Redesigning an antibody against the CRISPR protein Csm2, one candidate at a time

The target was Csm2, an archaeal protein that serves as a small subunit of the type III-A CRISPR effector complex. The binder was an antibody Fv, made of one heavy and one light variable domain. Structures and outcomes alike were computed, not measured, so whether any of these designs really binds is unknown.

Target sequence: MDRRNIVEKIKKDLPDILAGDSKKLVEDAEDLGELLGKEKREGGTGMTTSQIRNIFSEVKKMEFDKYKIELLRPKLAYTAGRHREVLPLQEVLDEAIKEIDDDEGKFDRFKDFFEAIVAYHRKWGKD

Starting antibody, heavy then light: VH: EVKLLESGPGLVQPSQTLSLTCTVSGFSLTEYGVSWVRQPPGKGLEWIAAIFSDGDKDYNSALKSRLSINRDTSKSQVFLKMNSLQTEDTAIYFCTRRSEENSFDYWGPGTMVTVSS VL: DIQMTQSPPSLSASLGDKVTITCQASQDAQNLLAWYQQKPGKAPRQLIRYVSILELGTPSRFSGSGSGRDFSFSISNVASEDIASYYCLQLYLGSTFGAGTKLEIK

Backbone model:
């Protein structure tokens, strides 16, 4: 499955993932983690362990606040524009943030989804 | 108070190398990036290059082969070099601070560079 | 790289008019788009960031809107101090200014 098809499938799944579909959450996090962590010659984007942990650490400690969550969107886009290996993550998370809107439960599952992506990325990612 | 100030030679000859310095105050180069933007007389703005707070660099793709951007964080200075100058490189050259929201929020007054035989 | 097509290149307005300037990106700019005002002989001034957020000190008669590839900037109730050139800037992939729009008062 090419990079674009993986990202588009995950974006279509996001409403279900954030509504509590744990099977889609895990399956899509595994696919995205692999895409991000694999090196370019292996079909991935080569996003490093340090890069994904740095982004996640900010999100992990956030409390639900619609205004602050919305401001993640420009920060993610800025990061991805400078570090193109981050683009698949940025596209998926940007769409996920839109799906959160003003729903604290969806924000909790957003953090679960991102944590799962980080966990699966460790299988492939380099330092 | 955030300030940026450009300095450079004013007049240079074609085929020579332009060297510009942006001296900043009121912020650290390790906190905010700096971009160079130029404006030919009577024409629009053109982004040239950036150096970010972590030292990463980005260049206008049409000019990249002739450009080099560097910094000295301890002196609060950013340097731009442009090789193989031509008359169409005549412009006002600005340095500007890149904000955390990825926009150009503070600008220097600009320095005129004329490329003429 | 993202190309920016800004229209129109010039505008002539009467005091009190509403004017609108547009920018179209060659690909999705992820709403990392700002609007700048440049008065003659001066450095540019940022008016709007992230499509629609007014900078501190920007009058409320200025507004921005749009998303993706298509962006608009409007001045309601045009005043004499609005005589300037206006530029959009995309900041997602590289940085690209639009060609500019010169506003004149007739």
């Amino acid at each position: 499955m090419d990079r674009r098809n993986i990202v588009e499938k995950i974006k279509k799944d996001l409403p279900d993932i954030l509504a509590g579909d744990s099977k889609k959450l895990v399956e899509d996090a595994e696919d995205l983690g692999e895409l991000l962590g694999k090196e370019k010659r292996e079909g991935g984007t080569g996003m490093t362990t340090s890069q994904i942990r740095n982004i996640f650490s900010e999100v992990k400690k956030m409390e639900f606040d619609k205004y602050k969550i919305e401001l993640l969107r420009p920060k993610l886009a800025y990061t991805a524009g400078r570090h193109r290996e981050v683009l698949p993550l940025q596209e998926v998370l940007d769409e996920a943030i839109k799906e959160i809107d003003d729903d604290e439960g969806k924000f909790d599952r957003f953090k679960d989804f991102f944590e799962a992506i980080v966990a699966y990325h460790r299988k492939w990612g380099k330092d | 108070e955030v300030k940026l100030l450009e300095s450079g030679p004013g007049l240079v000859q074609p085929s020579q190398t332009l060297s510009l310095t942006c001296t900043v105050s009121g912020f650290s180069l390790t906190e905010y990036g700096v971009s160079w933007v130029r404006q030919p007389p009577g024409k629009g703005l053109e982004w040239i290059a950036a150096i970010f707070s972590d030292g990463d660099k980005d260049y206008n793709s049409a000019l990249k082969s002739r450009l080099s951007i560097n910094r000295d964080t301890s002196k609060s200075q950013v340097f731009l070099k442009m090789n193989s100058l031509q008359t169409e490189d005549t412009a006002i050259y600005f340095c500007t601070r890149r904000s955390e929201e990825n926009s150009f929020d503070y600008w220097g007054p600009g320095t005129m560079v004329t490329v003429s035989s | 790289d993202i190309q920016m097509t800004q229209s129109p290149p010039s505008l002539s307005a009467s005091l009190g008019d509403k004017v609108t300037i547009t920018c179209q990106a060659s690909q999705d700019a992820q709403n990392l788009l700002a609007w700048y005002q440049q008065k003659p002989g001066k450095a540019p001034r940022q008016l709007i960031r992230y499509v629609s957020i007014l900078e501190l000190g920007t009058p409320s008669r200025f507004s921005g809107s749009g998303s993706g590839r298509d962006f608009s900037f409007s001045i309601s109730n045009v005043a004499s101090e609005d005589i300037a050139s206006y530029y959009c800037l995309q900041l997602y992939l590289g940085s690209t200014f639009g060609a500019g729009t010169k506003l004149e008062i007739k």

Residues are numbered sequentially along each chain as shown, not by an antibody numbering scheme. The site lay mostly on helices of the target, between Tyr67 and Asp94, with His83 in a loop. It mixed greasy patches (Leu71, Pro74, Ala77, Leu87) with an exposed aromatic ring, Tyr78, and two positive charges, Arg82 and Arg84. In the starting model the heavy chain covered Tyr78, Arg82 and His83: Phe52 packed on the first two, Asp54 formed a salt bridge with Arg82, and Asp56 hydrogen-bonded to His83. The light chain covered the greasier side through Gln30, Leu32, Tyr50, Tyr92 and Leu93. Each candidate below changed the current lead, and only a candidate predicted to be better replaced it.

The first candidate combined heavy N102P, in CDR-H3, with light N31L, in CDR-L1. Heavy Asn102 had packed on target Tyr78, while light Asn31 had no steady contact. Applied to the starting design, the pair was predicted to favor binding, and it became the current lead. Pro102 kept the packing on Tyr78, and Leu31 now lay against target Arg73 and Pro74. Nearby, heavy Glu100 gained a hydrogen bond to Tyr78 and a salt bridge with Arg82, though light Tyr92 lost its hydrogen bond to Gln90. The likely benefit of Leu31 was a greasy side chain meeting a partly greasy surface, but the two mutations were not separated.

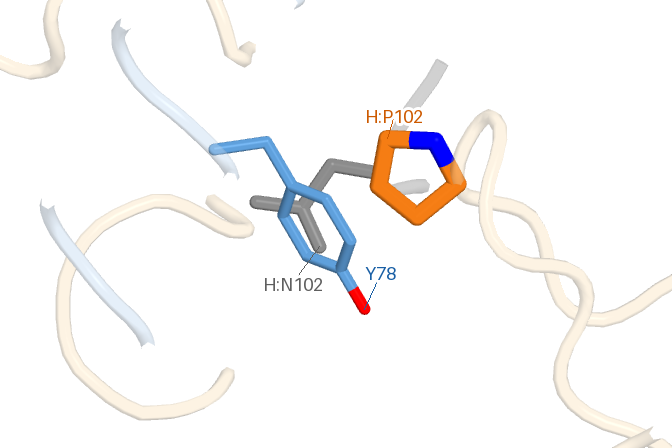
Close-up of heavy N102P beside target Tyr78, with the old side chain gray, the new one orange and the target's residue blue. These views use one predicted model apiece and draw its polar contacts as dashes; the text follows the consensus of the predictions, so the two can differ.

The next candidate carried two light-chain mutations, Y50M in CDR-L2 and L93F in CDR-L3. Tyr50 had packed on target Leu71 and Pro74, and Leu93 on Arg84. The double variant was predicted to bind about as strongly as the current lead, which stayed in place. Met50 kept Pro74 but lost Leu71, whereas Phe93 kept Arg84 and added Gly81 and Leu87. A loss at one position may have offset a gain at the other.

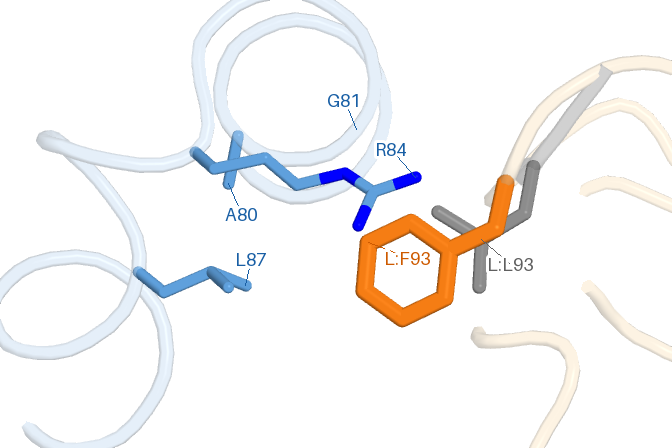
Close-up of light L93F with target residues Ala80, Gly81, Arg84 and Leu87.

Heavy F52N, in CDR-H2, was then paired with light L31R. Phe52 had been packing on target Arg82, and Leu31 on Arg73 and Pro74. For this variant, the predicted strength of binding shrank, and the lead was unchanged. Asn52 made only slight contact with Arg82, and Arg31 only slight contact with Pro74. Heavy Asp54 and Asp56 both lost their salt bridges with Arg82, and heavy Arg98 came close to that residue, positive charge facing positive charge. A plausible reason is that two greasy side chains gave way to polar ones that covered the surface poorly.

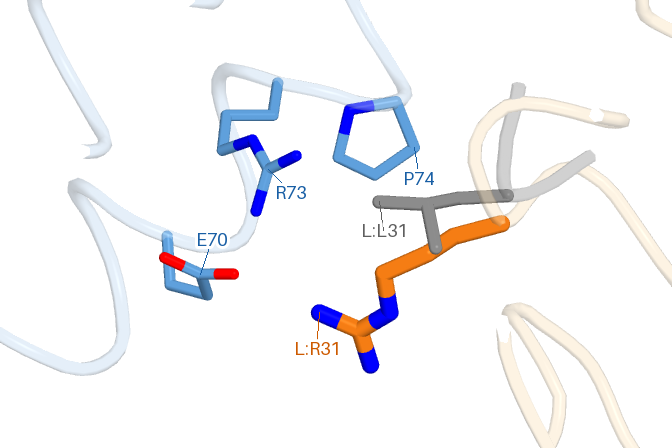
Close-up of light L31R with target residues Glu70, Arg73 and Pro74.

The same two positions were changed again, this time with heavy F52M and light L31F. The residues being replaced were still Phe52, packed on target Arg82, and Leu31, packed on Arg73 and Pro74. Applied to the current lead, the pair was predicted to disfavor binding strongly, and it was set aside. The model gave no trustworthy placement for either new side chain, so the contacts cannot explain the drop. Both replacements were greasy, which suggests that greasiness alone was not enough here.

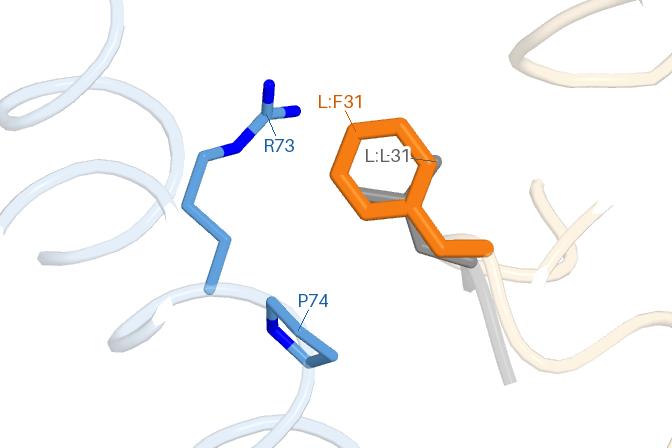
Close-up of light L31F with target residues Arg73 and Pro74.

Another candidate joined three mutations: heavy P102M, light Q30S and light Y92L. Pro102 had packed on target Tyr78. Gln30, in CDR-L1, had packed on Ala77 and hydrogen-bonded to Gln90, and Tyr92, in CDR-L3, had packed on Ala77 and Gly81. The triple variant was predicted to bind far less strongly, so the lead stood. None of the new side chains could be placed reliably. Ser30 is shorter than Gln, and Leu92 lacks the ring and hydroxyl of Tyr, but the model does not show which change mattered.

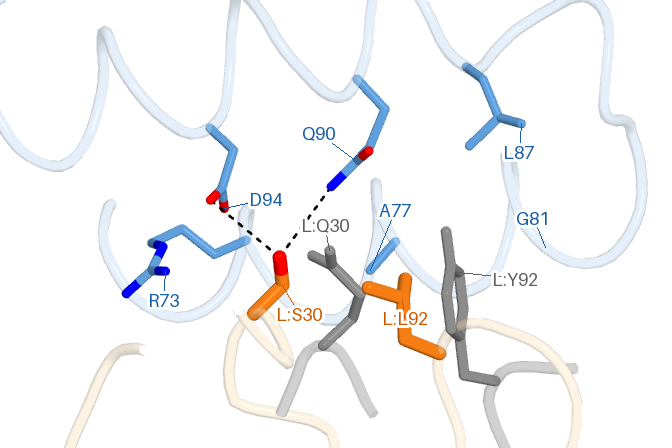
Close-up of light Q30S and Y92L with target residues Arg73, Ala77, Gly81, Leu87, Gln90 and Asp94.

Heavy F52D and light L93D came next, placing a negative charge on each chain. Phe52 had packed on target Arg82 and Leu93 on Arg84, so each new acid replaced a residue that had touched an arginine. For this variant, the predicted strength of binding shrank sharply, and the lead was kept. Neither Asp had a dependable position in the model. Opposite charge apparently did not make up for the lost side chains, though the contacts give no fuller account.

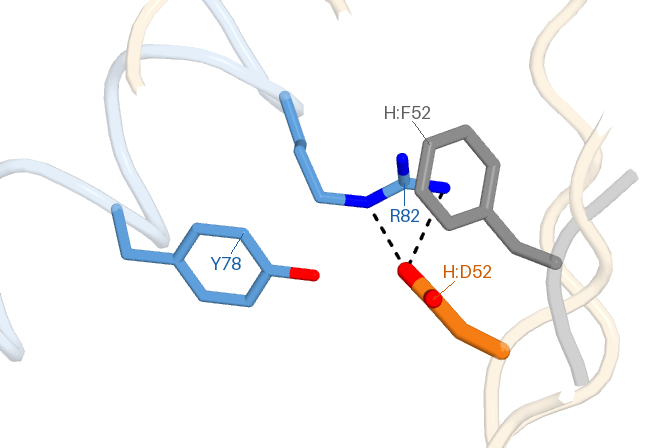
Close-up of heavy F52D with target residues Tyr78 and Arg82.

The longer acid was tried in heavy F52E, together with light L31S and light I53L. Phe52 had packed on target Arg82, Leu31 on Arg73 and Pro74, and Ile53, in CDR-L2, on Leu71. Applied to the current lead, the trio was predicted to disfavor binding, and the lead remained. Glu52 did pack on Arg82 and form a salt bridge with it, but heavy Asp54 and Asp56 lost theirs and turned to His83 instead. Ser31 and Leu53 made no steady contact. The new salt bridge probably repaid too little of what was lost elsewhere.

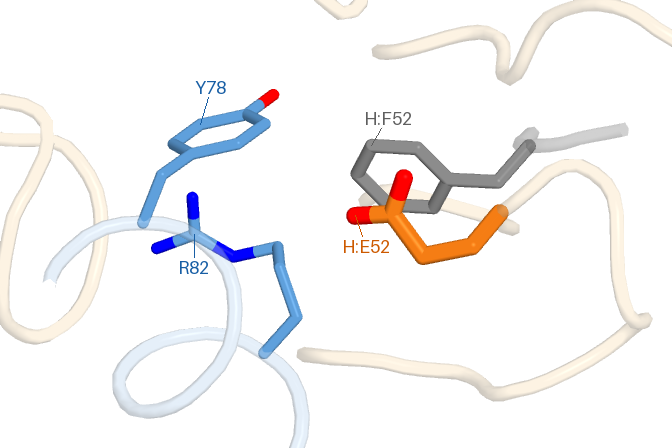
Close-up of heavy F52E with target residues Tyr78 and Arg82.

Two light-chain mutations followed, L32Y in CDR-L1 and L93R in CDR-L3. Leu32 had packed on target Pro74, Ala77 and Tyr78, and Leu93 on Arg84. The variant was predicted to bind far less strongly, leaving the lead as it was. The model offered no reliable pose for either replacement. Tyr32 is bulkier than Leu, and Arg93 brought a positive charge to a site already holding Arg84; either could have hurt.

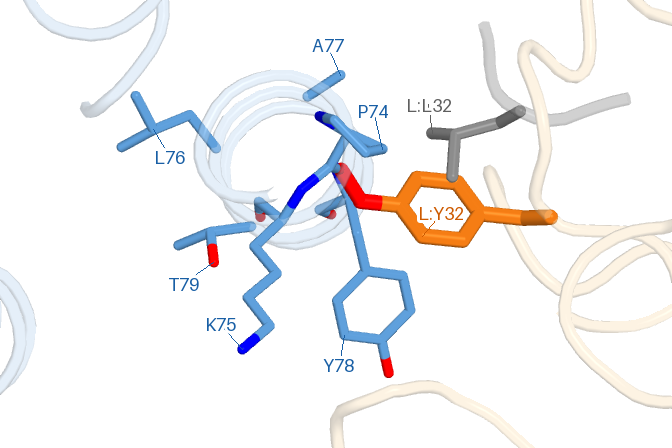
Close-up of light L32Y with target residues Pro74, Lys75, Leu76, Ala77, Tyr78 and Thr79.

Light L32Y then returned with a different partner, light Y92I. Leu32 still packed on target Pro74, Ala77 and Tyr78, and Tyr92 on Ala77 and Gly81. For this variant, the predicted strength of binding again shrank sharply, and the lead did not change. Once more the new side chains had no settled placement. Two large predicted losses shared L32Y, which casts suspicion on it, but each time a second mutation was present.

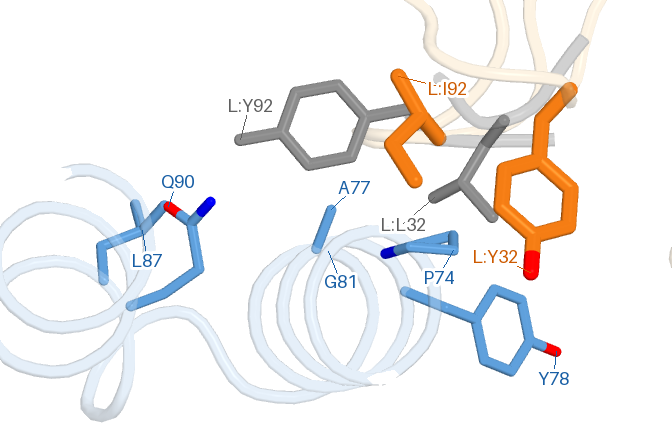
Close-up of light L32Y and Y92I with target residues Pro74, Ala77, Tyr78, Gly81, Leu87 and Gln90.

The next candidate combined heavy R98I and heavy E100K, both in CDR-H3, with light L32P. Arg98 had hydrogen-bonded to target Tyr78. Glu100 had bonded to and packed on Tyr78 while forming a salt bridge with Arg82, and Leu32 had packed on Pro74, Ala77 and Tyr78. Applied to the current lead, the three together were predicted to disfavor binding strongly, and the lead held. No replacement could be placed with confidence. Lys100 reversed the charge that had paired with Arg82, a likely contributor, but its share cannot be isolated.

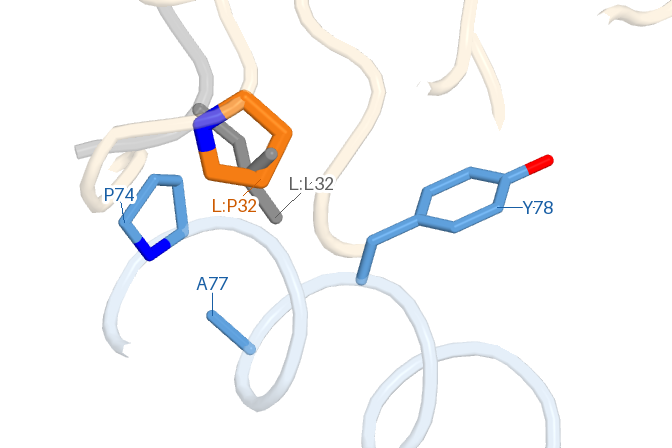
Close-up of light L32P with target residues Pro74, Ala77 and Tyr78.

Light Q30R and light L93N were tested together. Gln30 had packed on target Ala77 and hydrogen-bonded to Gln90, and Leu93 had packed on Arg84. The variant was predicted to bind less strongly, and the lead was retained. Arg30 kept both of the old contacts, while Asn93 made only slight contact with Arg84. The contacts do not settle which mutation was responsible.

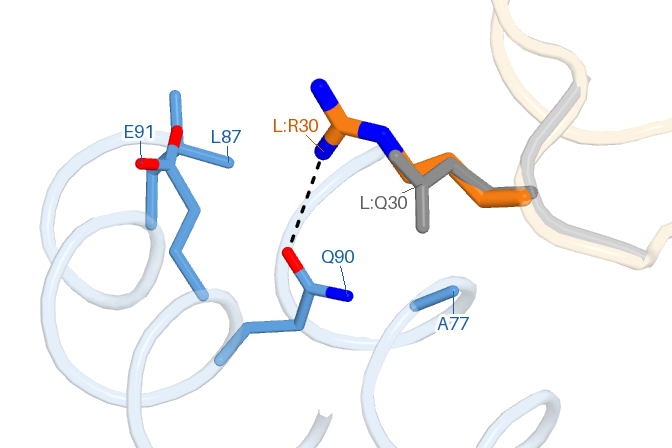
Close-up of light Q30R with target residues Ala77, Leu87, Gln90 and Glu91.

Heavy F52H was paired with light L93T. Phe52 had packed on target Arg82 and Leu93 on Arg84. For this variant, the predicted strength of binding persisted, about level with the lead, which was not replaced. His52 still packed on Arg82, plausibly because it is also aromatic. Thr93 gave up Arg84 and only grazed Gly81, with no clear predicted cost.

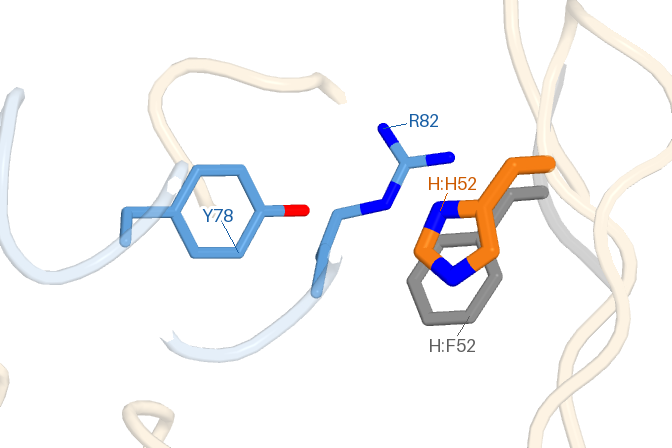
Close-up of heavy F52H with target residues Tyr78 and Arg82.

Three mutations came next: heavy S99D, light I53Y and light L91F. Ser99, in CDR-H3, and Leu91, in CDR-L3, had each made only slight contact with target Tyr78, while Ile53 had packed on Leu71. Applied to the current lead, the trio was predicted to favor binding, and it became the new lead. Tyr53 kept Leu71 and added Tyr67, whereas Asp99 and Phe91 touched Tyr78 as lightly as before. The larger, aromatic Tyr53 is the most visible likely source of the gain, though the others were not ruled out.

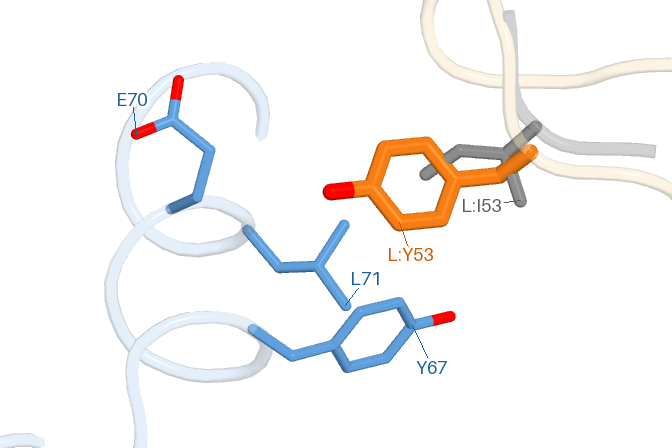
Close-up of light I53Y with target residues Tyr67, Glu70 and Leu71.

Heavy R98S was then combined with light Y53I, which restored the earlier residue at position 53. Arg98 had hydrogen-bonded to target Tyr78, and Tyr53 had packed on Tyr67 and Leu71. The variant was predicted to bind far less strongly, so the lead was unchanged. Neither Ser98 nor Ile53 held a steady contact, and heavy Asp54 and Asp56 lost their salt bridges with Arg82. Both new side chains were smaller than the old ones, which may explain the lost reach.

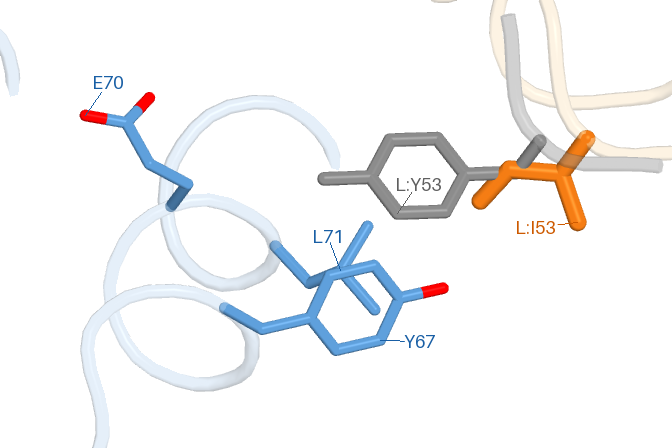
Close-up of light Y53I with target residues Tyr67, Glu70 and Leu71.

Next, heavy D54W, in CDR-H2, was joined to heavy R98E. Asp54 had formed a salt bridge with target Arg82, and Arg98 a hydrogen bond to Tyr78. For this variant, the predicted strength of binding grew, and it became the current lead. Trp54 packed on Arg82 and His83. Glu98 bonded to and packed on Tyr78 and formed a salt bridge with Arg82, while the salt bridges from Asp56 and Glu100 were lost. The backbones of light Phe91 and Tyr92 also gained hydrogen bonds to Arg82. Replacing a positive charge near Arg82 with a negative one probably helped, alongside the broad new aromatic surface.

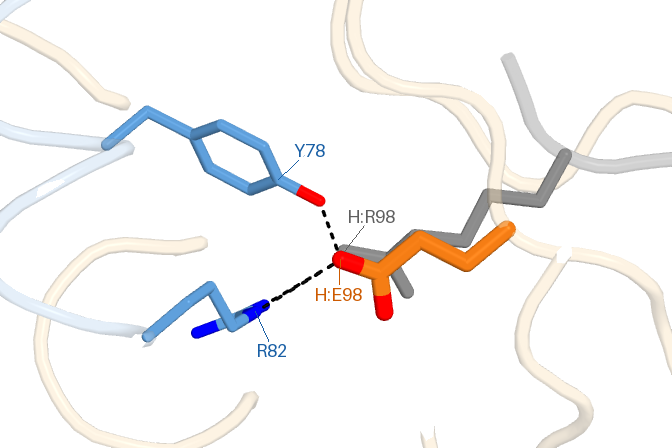
Close-up of heavy R98E with target residues Tyr78 and Arg82.

Heavy F52L and heavy E100Q were applied together. Phe52 had packed on target Arg82 and Glu100 on Tyr78. Applied to the current lead, the pair was predicted to disfavor binding strongly, and the lead stayed. Leu52 still packed on Arg82, but Gln100 made only slight contact with Tyr78. Trp54 lost its packing on Arg82, the backbone bonds from light Phe91 and Tyr92 disappeared, and heavy Asp56 sat near target Glu85, like charge facing like. Losing an aromatic ring and a negative charge near Arg82 may have contributed, in unknown proportion.

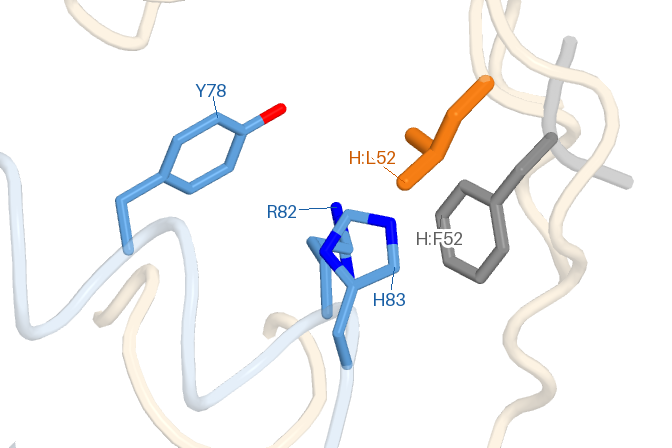
Close-up of heavy F52L with target residues Tyr78, Arg82 and His83.

The best design overall was therefore the one that brought in heavy D54W and R98E. It also carried heavy N102P and S99D and light N31L, I53Y and L91F, and it was predicted to bind far more strongly than the starting antibody.

Best design, heavy then light: VH: EVKLLESGPGLVQPSQTLSLTCTVSGFSLTEYGVSWVRQPPGKGLEWIAAIFSWGDKDYNSALKSRLSINRDTSKSQVFLKMNSLQTEDTAIYFCTREDEEPSFDYWGPGTMVTVSS VL: DIQMTQSPPSLSASLGDKVTITCQASQDAQLLLAWYQQKPGKAPRQLIRYVSYLELGTPSRFSGSGSGRDFSFSISNVASEDIASYYCLQFYLGSTFGAGTKLEIK

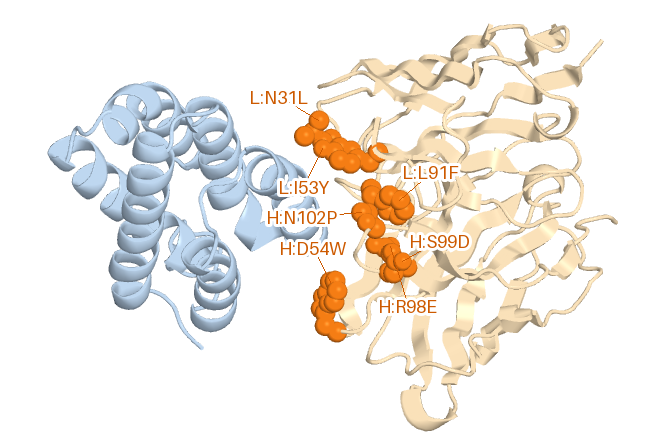
The whole final complex, target pale blue and binder pale orange, with side chains that differ from the start shown as orange spheres.

Taken together, the predictions favor a binder that surrounds target Arg82 and Tyr78 with aromatic and negatively charged side chains while laying greasy and aromatic ones along the neighboring helix. At heavy position 52 they favor an aromatic residue: Phe was kept and His was tolerated, while Asn, Met, Asp, Glu and Leu all appeared in candidates predicted to be weaker. Trp at heavy 54 and Glu at heavy 98 arrived together, so their shares are unknown, but both met Arg82. Glu at heavy 100 looks worth keeping, since Lys and Gln each accompanied a large predicted loss.

On the light chain, the predictions favor Leu at 31 and 32, Gln at 30 and Tyr at 92, as every replacement tried for these residues came with a predicted loss. Tyr at 53 looks better than Ile or Leu because it reached both Tyr67 and Leu71. Position 93 seems more forgiving of Phe or Thr, but Asp, Arg and Asn there coincided with weaker predicted binding. What to avoid, on this evidence, is added positive charge near Arg82 and Arg84, and polar, non-aromatic residues in place of Phe at heavy 52 or Leu at light 31. Because every candidate carried more than one mutation, these remain leanings, best tested one mutation at a time.